# Reading a minibinder interface on a flavin reductase domain

The surface this binder covers has an aromatic middle and a polar rim. Target residues with large hydrophobic rings cluster near the flexible C-terminal tail, and arginines, lysines and smaller hydrogen-bonding groups lie alongside. The target is a bacterial FMN-binding flavin reductase domain protein, and its partner is an 83-residue minibinder.

Target sequence: MGLQKLITQYIPQGVYVITVRHGEKINGMTAAWVGQVSFKPRLLSVAIAPQRYTYELLKESGVFCINVLGEDQVDLARHFGFKSGRDENKFEGVPYLNALKGSPVLKVAIAYFECTVVSTCEAGDHVLFIGEVGDYAVQVEGAKPLIFRWNDYFGGVEA

Starting binder: GLPAKARAYRDAYTGQELLLVEFIEEDGDTYAAAFSYDPDRDEFIPGAFQLNADDFVFDIEREQDGDEVRYRVVVRPRTDDDR

Here is the predicted structure of the unmutated complex.
């Protein structure tokens, strides 16, 4: 078993859609490398590769929103993870509202946390964005978060 | 060569064809990249999947035979000429 698969198996992660807005441009990308890194203030982190369109928008806005996916929403995770927003609108057909600082919030997300970036850290091939929680809500009471499972993504049909 | 697989999905929101390519390098570790298919340009657009496959180039050929679609994928390390 390869190292990455072992890390995924023994260090469980949720599944989130990170949404950003800069001016009239919006995007969302699926991420699993999200975590809390401080209690006071409440700081959440996300690792984003510099090659992502979300990275470009986030660097300019300084604001991101963590949309928590529910256990039944693997299709939504694929939608935001398998597509690029550079040339298409990922939000077409996906209802959303705006959080307090303008980040898109997926209406079907079970919860969201809008964060203002306070620092960044280079972490190998990703940059860790660390943001203070501002606007937040639970949107579906009692729903269970989606946990990242290897086979939800890597178990498809051979070509 | 190292094992490589392509896995197709339909986007539940748009019906667009999505593709995940997975291969195992000599170190035994799994690398992957996700794509969406643009039928107007006949090209695969890299997605935003978080797993590290940015150091690789994925040459994807799509062949449609009636209702069946087949994929041929050639994977190689990215070089300075690719940047």
């Amino acid at each position: 078993m390869g190292l990455q698969k072992l890390i995924t198996q023994y260090i469980p992660q949720g599944v989130y859609v990170i949404t950003v807005r800069h001016g009239e441009k919006i995007n969302g990308m699926t991420a699993a490398w999200v975590g809390q890194v401080s209690f006071k203030p409440r700081l959440l982190s996300v690792a984003i590769a510099p090659q992502r369109y979300t990275y470009e928008l986030l660097k300019e806005s300084g604001v991101f929103c963590i949309n928590v996916l529910g256990e039944d929403q693997v299709d939504l995770a694929r939608h935001f993870g398998f597509k690029s927003g550079r040339d298409e609108n990922k939000f077409e057909g996906v209802p959303y509202l705006n959080a307090l600082k303008g980040s898109p919030v997926l209406k079907v997300a079970i919860a969201y946390f809008e964060c203002t970036v306070v620092s960044t850290c280079e972490a190998g091939d990703h940059v860790l964005f660390i943001g203070e929680v501002g606007d937040y809500a639970v949107q579906v009471e009692g729903a269970k978060p989606l946990i990242f499972r290897w086979n939800d993504y890597f178990g498809g049909v051979e070509a | 060569g190292l094992p490589a697989k392509a896995r197709a999905y339909r986007d539940a929101y748009t019906g667009q064809e999505l593709l995940l390519v997975e291969f195992i390098e000599e170190d035994g570790d799994t690398y992957a990249a996700a794509f969406s298919y643009d039928p107007d340009r006949d090209e695969f657009i890299p997605g935003a999947f978080q797993l590290n496959a940015d150091d690789f180039v994925f040459d994807i050929e799509r062949e449609q035979d009636g209702d069946e679609v087949r994929y041929r994928v050639v994977v190689r390390p990215r070089t300075d000429d690719d940047r």

Every structure here is predicted, and every verdict on binding is computed from those structures, not measured.

At the start, binder residues Y9, L18, L20 and A34 gather around the target's F82, while L20, A32, F49 and L51 meet its F154. At the rim, binder D11 and D54 form salt bridges with target K83 and R52, respectively. Each round makes one or more swaps in the baseline, the best design so far, and is judged against it.

## A48E

Binder A48 sits in a loop and holds target G81 through a backbone hydrogen bond. What happens when its methyl group gives way to a charged glutamate?

The variant is expected to be a far stronger binder, and it becomes the baseline. E48 keeps the backbone bond, lies against target M29, R52 and Y53, and forms a salt bridge with K90. It also hydrogen-bonds to N27, T54 and the backbone of Y53 and T54. The carboxylate probably satisfies a cluster of donors that alanine cannot reach.

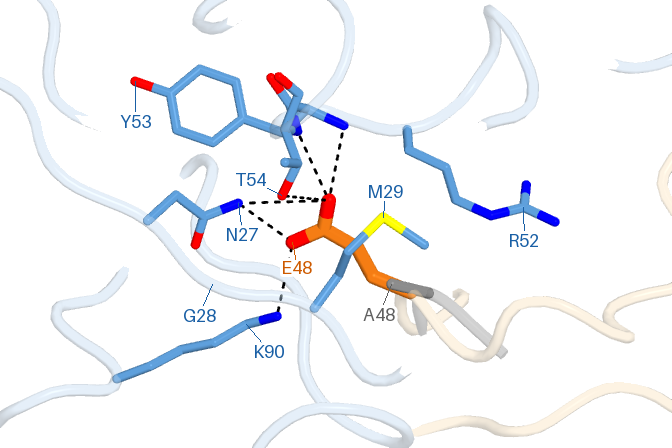
A48E is shown with the old side chain in gray, the new one in orange, and target residues including N27, T54 and K90 in blue. The close-ups each come from a single predicted structure, whose polar contacts are dashed; the description keeps to bonds found in a majority of the models.

## L20G

On the binder's second strand, L20 rests against target F82 and F154. How does the design fare with that side chain removed?

The calculation strongly favors the swap, which is carried forward. G20 hardly reaches the aromatic cluster, but the binder's first strand gains contacts with the target's tail: A4 bonds to A159 backbone to backbone, and K5 meets G156 and V157. Binder D29 loses some hold on the target's N-terminus. Removing bulk may let the tail settle against the binder.

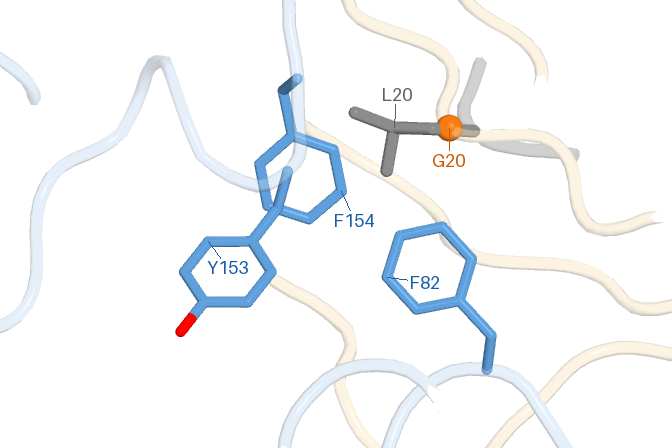
L20G appears beside target F82, Y153 and F154.

## G20M/E48W

Binder G20 only grazes the aromatic cluster, while E48 sits in its polar network. What do methionine and tryptophan do in their places?

Together they are expected to make a far weaker binder, and neither is kept. M20 contacts target F82, Y153 and F154, but binder A6 loses a backbone bond to the tail at G155. W48 retains contact with target R52 and G81 while giving up the salt bridge and the carboxylate's hydrogen bonds. Either swap could account for the drop.

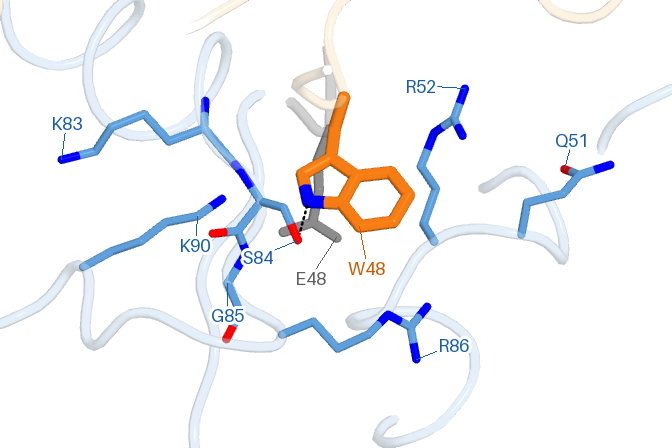
E48W is drawn among target residues including R52, K83 and K90.

## K5I/A34F

Binder K5, on the first strand, lies along target G156 and V157, and A34, on the third, touches F82. Does more hydrophobic surface suit these positions?

The pair is heavily disfavored by the calculation, so the baseline stands. F34 reaches target F82, Y153 and F154, but I5 has no consistent contact, and binder A4 and A6 lose backbone bonds to the tail. Loosening the tail plausibly outweighs the added aromatic contact, though the blame cannot be assigned to one swap.

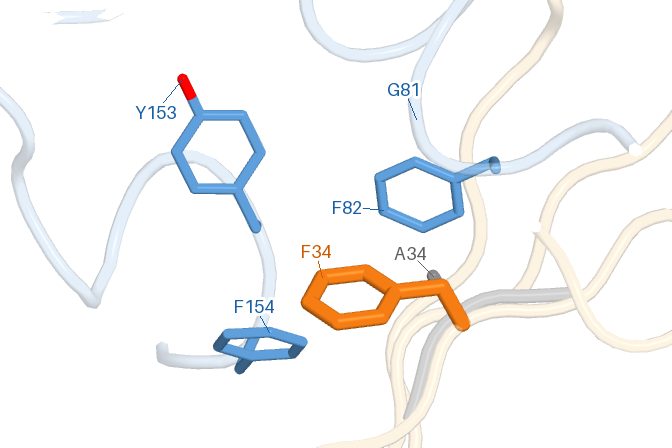
A34F is shown with target G81, F82, Y153 and F154.

## L19F

Binder L19, on the second strand, just brushes target F82. Does a ring make a difference here?

Predicted binding is about the same, and leucine stays. F19 is just as marginal to the interface. Neighbouring side chains on a strand point in opposite directions, so this one probably faces away from the surface that positions 18 and 20 present.

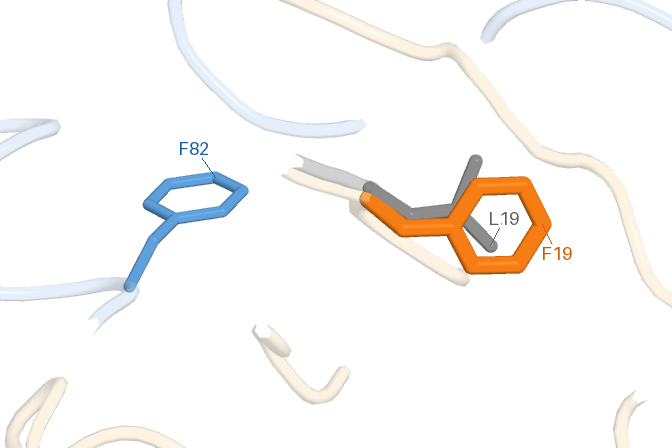
L19F appears with target F82.

## R7L/P46D

On the first strand, binder R7 hydrogen-bonds to the backbone of target N151 and lies against G155 and G156. P46, on the fourth, skims target S84. What follows from removing a positive charge and adding a negative one?

The calculation has no real preference, and the baseline is retained. L7 loses the hydrogen bond but still covers both glycines, while D46 remains peripheral. The bond to N151 therefore looks dispensable.

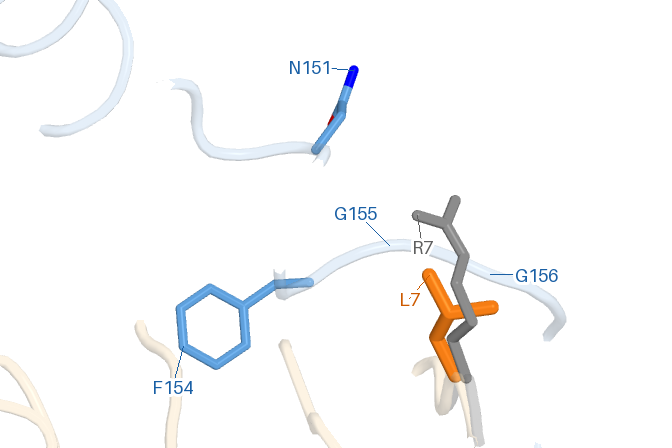
R7L is drawn with target N151, F154, G155 and G156.

## L18M/F49L

Binder L18, on the second strand, contacts target R78 and F82. In the loop, F49 meets target T30, G81, F148, Y153 and F154. How do a more flexible chain at 18 and a smaller one at 49 compare?

This design is expected to be a stronger binder, and both swaps join the baseline. M18 keeps the same partners. L49 gives up T30 and F148 but holds the rest, and binder D29 gains packing against target G2, L3 and Q4. The binder may seat more comfortably overall, although neither swap can be credited alone.

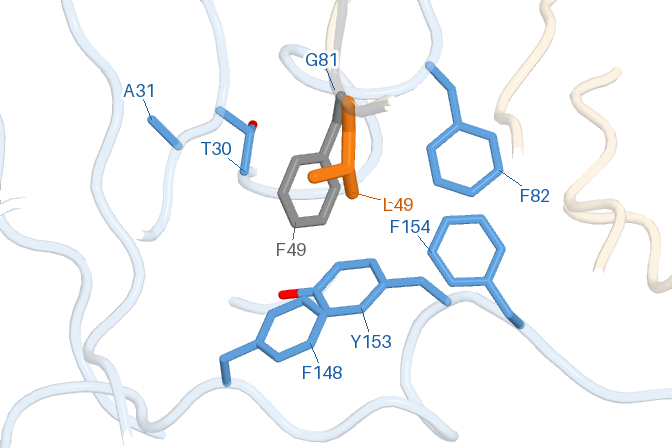
F49L is shown amid target residues including T30, G81, F148, Y153 and F154.

## V21E

Binder V21, on the second strand, has only a glancing contact with target F154. Can this position take a glutamate?

A far weaker binder is predicted, so valine stays. E21 is equally remote from the target, yet binder A4 and K5 lose contacts with the tail, and D29 loses target G2. The local contacts do not explain this. Perhaps replacing a good strand former with a charge disturbs the binder's own sheet.

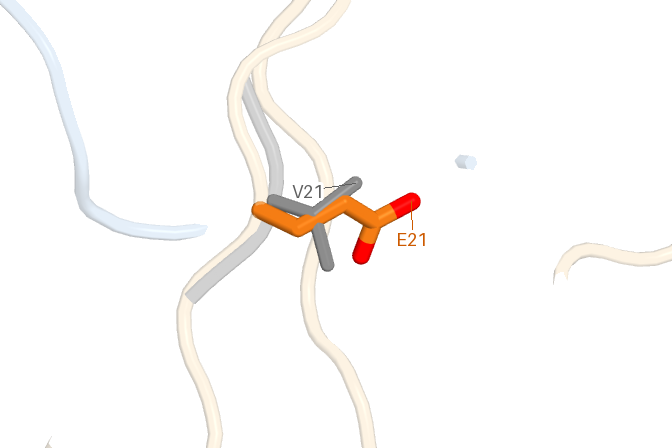
V21E is shown with no target residue near enough to draw.

## E22R

Next along the strand, binder E22 hydrogen-bonds to target W150. What does reversing its charge do?

The swap is disfavored by the calculation and is dropped. R22 leaves W150 for target G156 and the backbone of G155, while binder A4 and K5 lose their tail contacts. Arginine cannot accept a hydrogen bond from tryptophan as glutamate can, and it may also compete with the first strand for the tail.

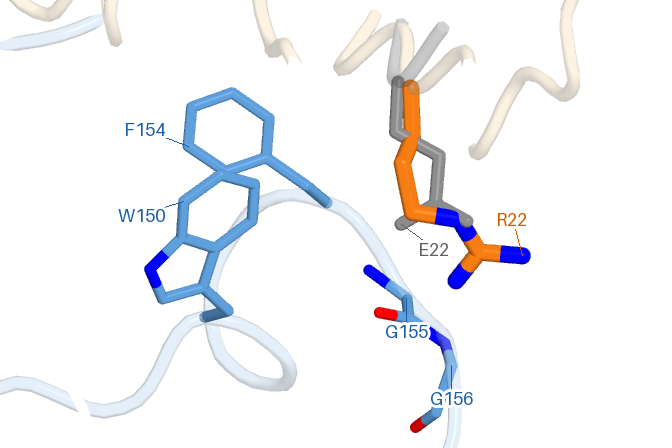
E22R appears with target W150, F154, G155 and G156.

## A4T

Binder A4, on the first strand, pairs with the backbone of target A159. Does it matter if it becomes threonine?

Expected binding is essentially unchanged, and alanine remains. T4 makes the same bond, as is reasonable for a contact that uses only main-chain atoms.

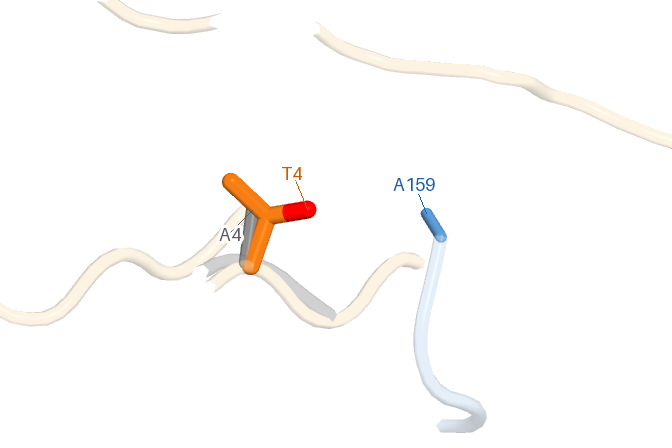
A4T is drawn beside target A159.

## S36D/E48F

Binder S36, on the third strand, bonds to the backbone of target F82 and touches K83. E48 engages target N27, T54 and K90. What if the first gains a carboxylate while the second trades its own for a ring?

The calculation disfavors this by a wide margin, and the baseline holds. D36 forms a salt bridge with target K83 but also sits near the like-charged D87. F48 packs against target M29, R52, G81 and G85 without the glutamate's polar network. Both designs with an aromatic residue at 48 fare badly, which suggests that the network matters, though each carries a second swap.

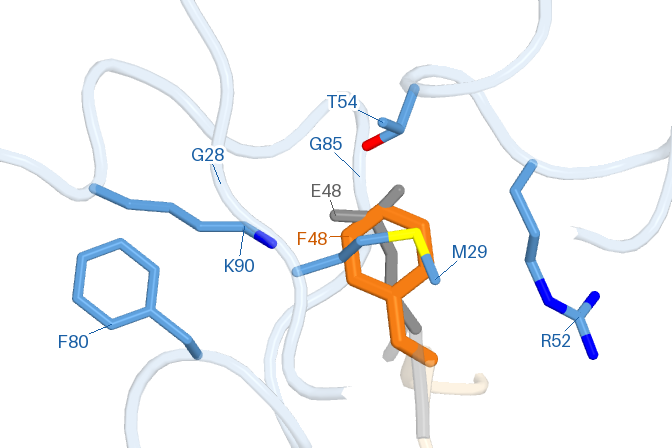
E48F is shown with target residues including M29, R52, T54 and K90.

## V69I

Binder V69, on the sixth strand, makes no lasting contact with the target. Does one extra carbon register?

The prediction stays about level, and the swap is not adopted. I69 also lacks a steady partner, and the fold presumably accommodates either branched side chain.

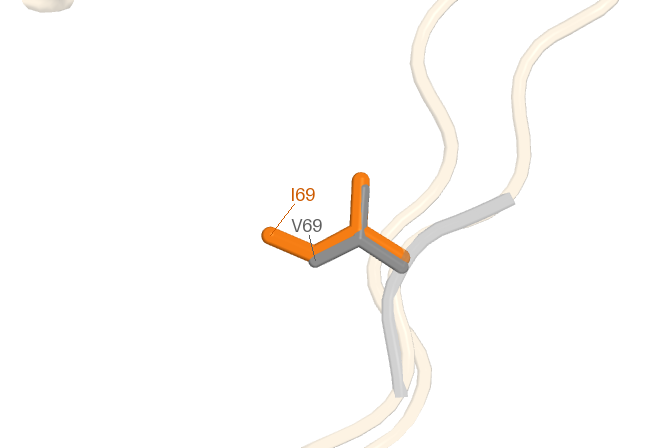
V69I appears without target residues, as none lies close enough.

## A33I

Binder A33, on the third strand, scarcely reaches target F154. What comes of enlarging it to isoleucine?

The result is expected to be a weaker binder, so alanine is kept. I33 still hardly meets the target. Binder Y31, A34 and S36 lose contacts with target Q4, F154 and K83, respectively, although the loop at Q50 and L51 gains some. The extra bulk may shift the third strand.

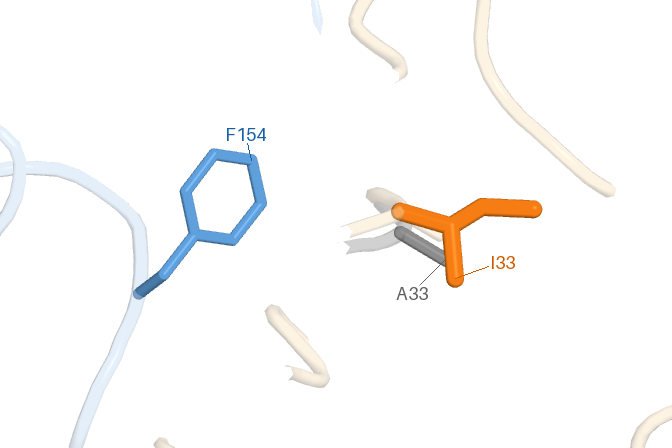
A33I is drawn with target F154.

## R7K

Binder R7 still bonds to the backbone of target N151 and rests on G155. How does lysine compare in that role?

The two come out about even in the calculation, and arginine stays. K7 keeps both contacts and adds target G156. With leucine also tolerated in an earlier pair, this position seems to accept varied side chains that can lie along the tail.

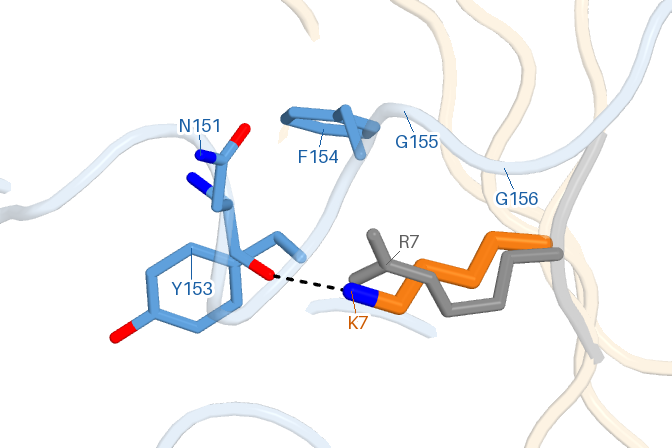
R7K is shown near target residues including N151, G155 and G156.

## M18F

Binder M18 lies against target R78 and F82. What does phenylalanine make of the same spot?

No clear change in binding is predicted, so methionine remains. F18 adds contacts with target H79 and K83, while binder S36 loses its contact with K83. The ring may simply redistribute the packing.

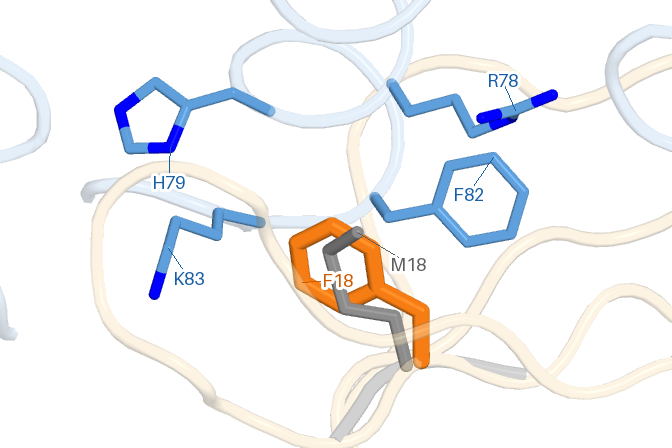
M18F appears with target R78, H79, F82 and K83.

## I45Y

On the fourth strand, binder I45 sits at the fringe of target F82 and S84. Does tyrosine's longer reach count for anything?

The swap is neither favored nor disfavored by the calculation, and it is left out. Y45 only brushes F82, and nearby contacts with target K83 are reshuffled. The position is probably too peripheral to matter much.

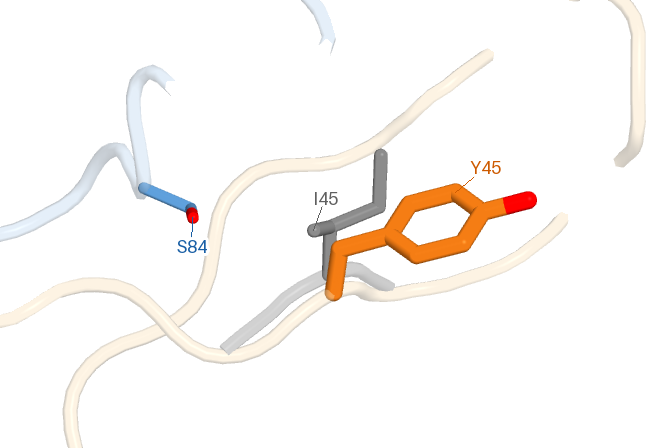
I45Y is drawn beside target S84.

## L49K

Binder L49 bonds to the backbone of target G81 and nestles against G81, Y153 and F154. Can lysine, with its long carbon chain and charged tip, stand in?

This variant is expected to be a much weaker binder, and leucine is retained. K49 holds G81 but loses both aromatic partners, and binder A4, K5 and A6 each lose a tail contact. A site that accepts phenylalanine or leucine probably offers too little to compensate for burying a charge.

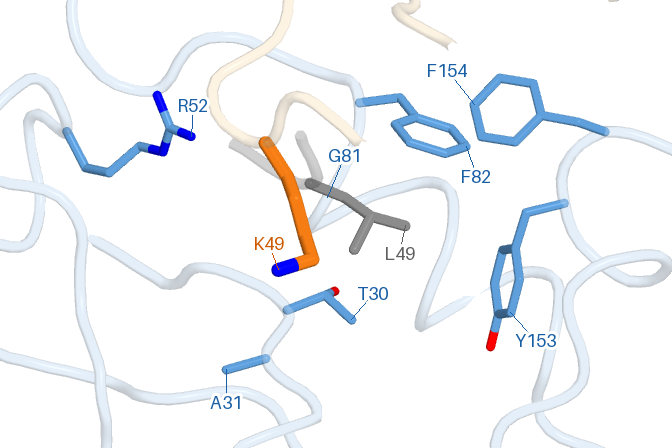
L49K is shown among target residues including G81, F82, Y153 and F154.

## A48E/L20G/L18M/F49L

The best design overall carries these four swaps. It is expected to be a far stronger binder than the start, and its interface is predicted with confidence.

Final binder: GLPAKARAYRDAYTGQEMLGVEFIEEDGDTYAAAFSYDPDRDEFIPGELQLNADDFVFDIEREQDGDEVRYRVVVRPRTDDDR

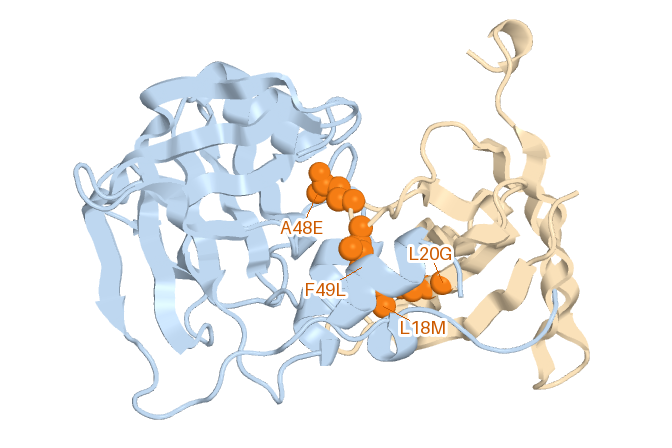
The whole final complex shows the target in pale blue and the binder in pale orange, with orange spheres for the side chains that differ from the start.

What, then, does this target want from a binder? At the polar rim, the predictions favor glutamate at binder position 48, where it reaches target N27, T54 and K90. Over target F82, Y153 and F154, they favor hydrophobic packing with room to spare: glycine at 20, and leucine at 49 together with methionine at 18, where phenylalanine does about as well. The favored designs also keep alanine at 34, glutamate at 22 and the backbone pairing of binder residues 4 and 6 with the target's tail. Binder Y9, D11, Y13, D29 and D54 supply further contacts, though no round tests them.

The predictions argue against lysine at 49, glutamate at 21, arginine at 22 and isoleucine at 33. On the less direct evidence of paired swaps, they also argue against rings at 34 or 48. Many of the disfavored designs loosen the target's tail, so a new contact is best judged by what it costs across the rest of the modelled interface.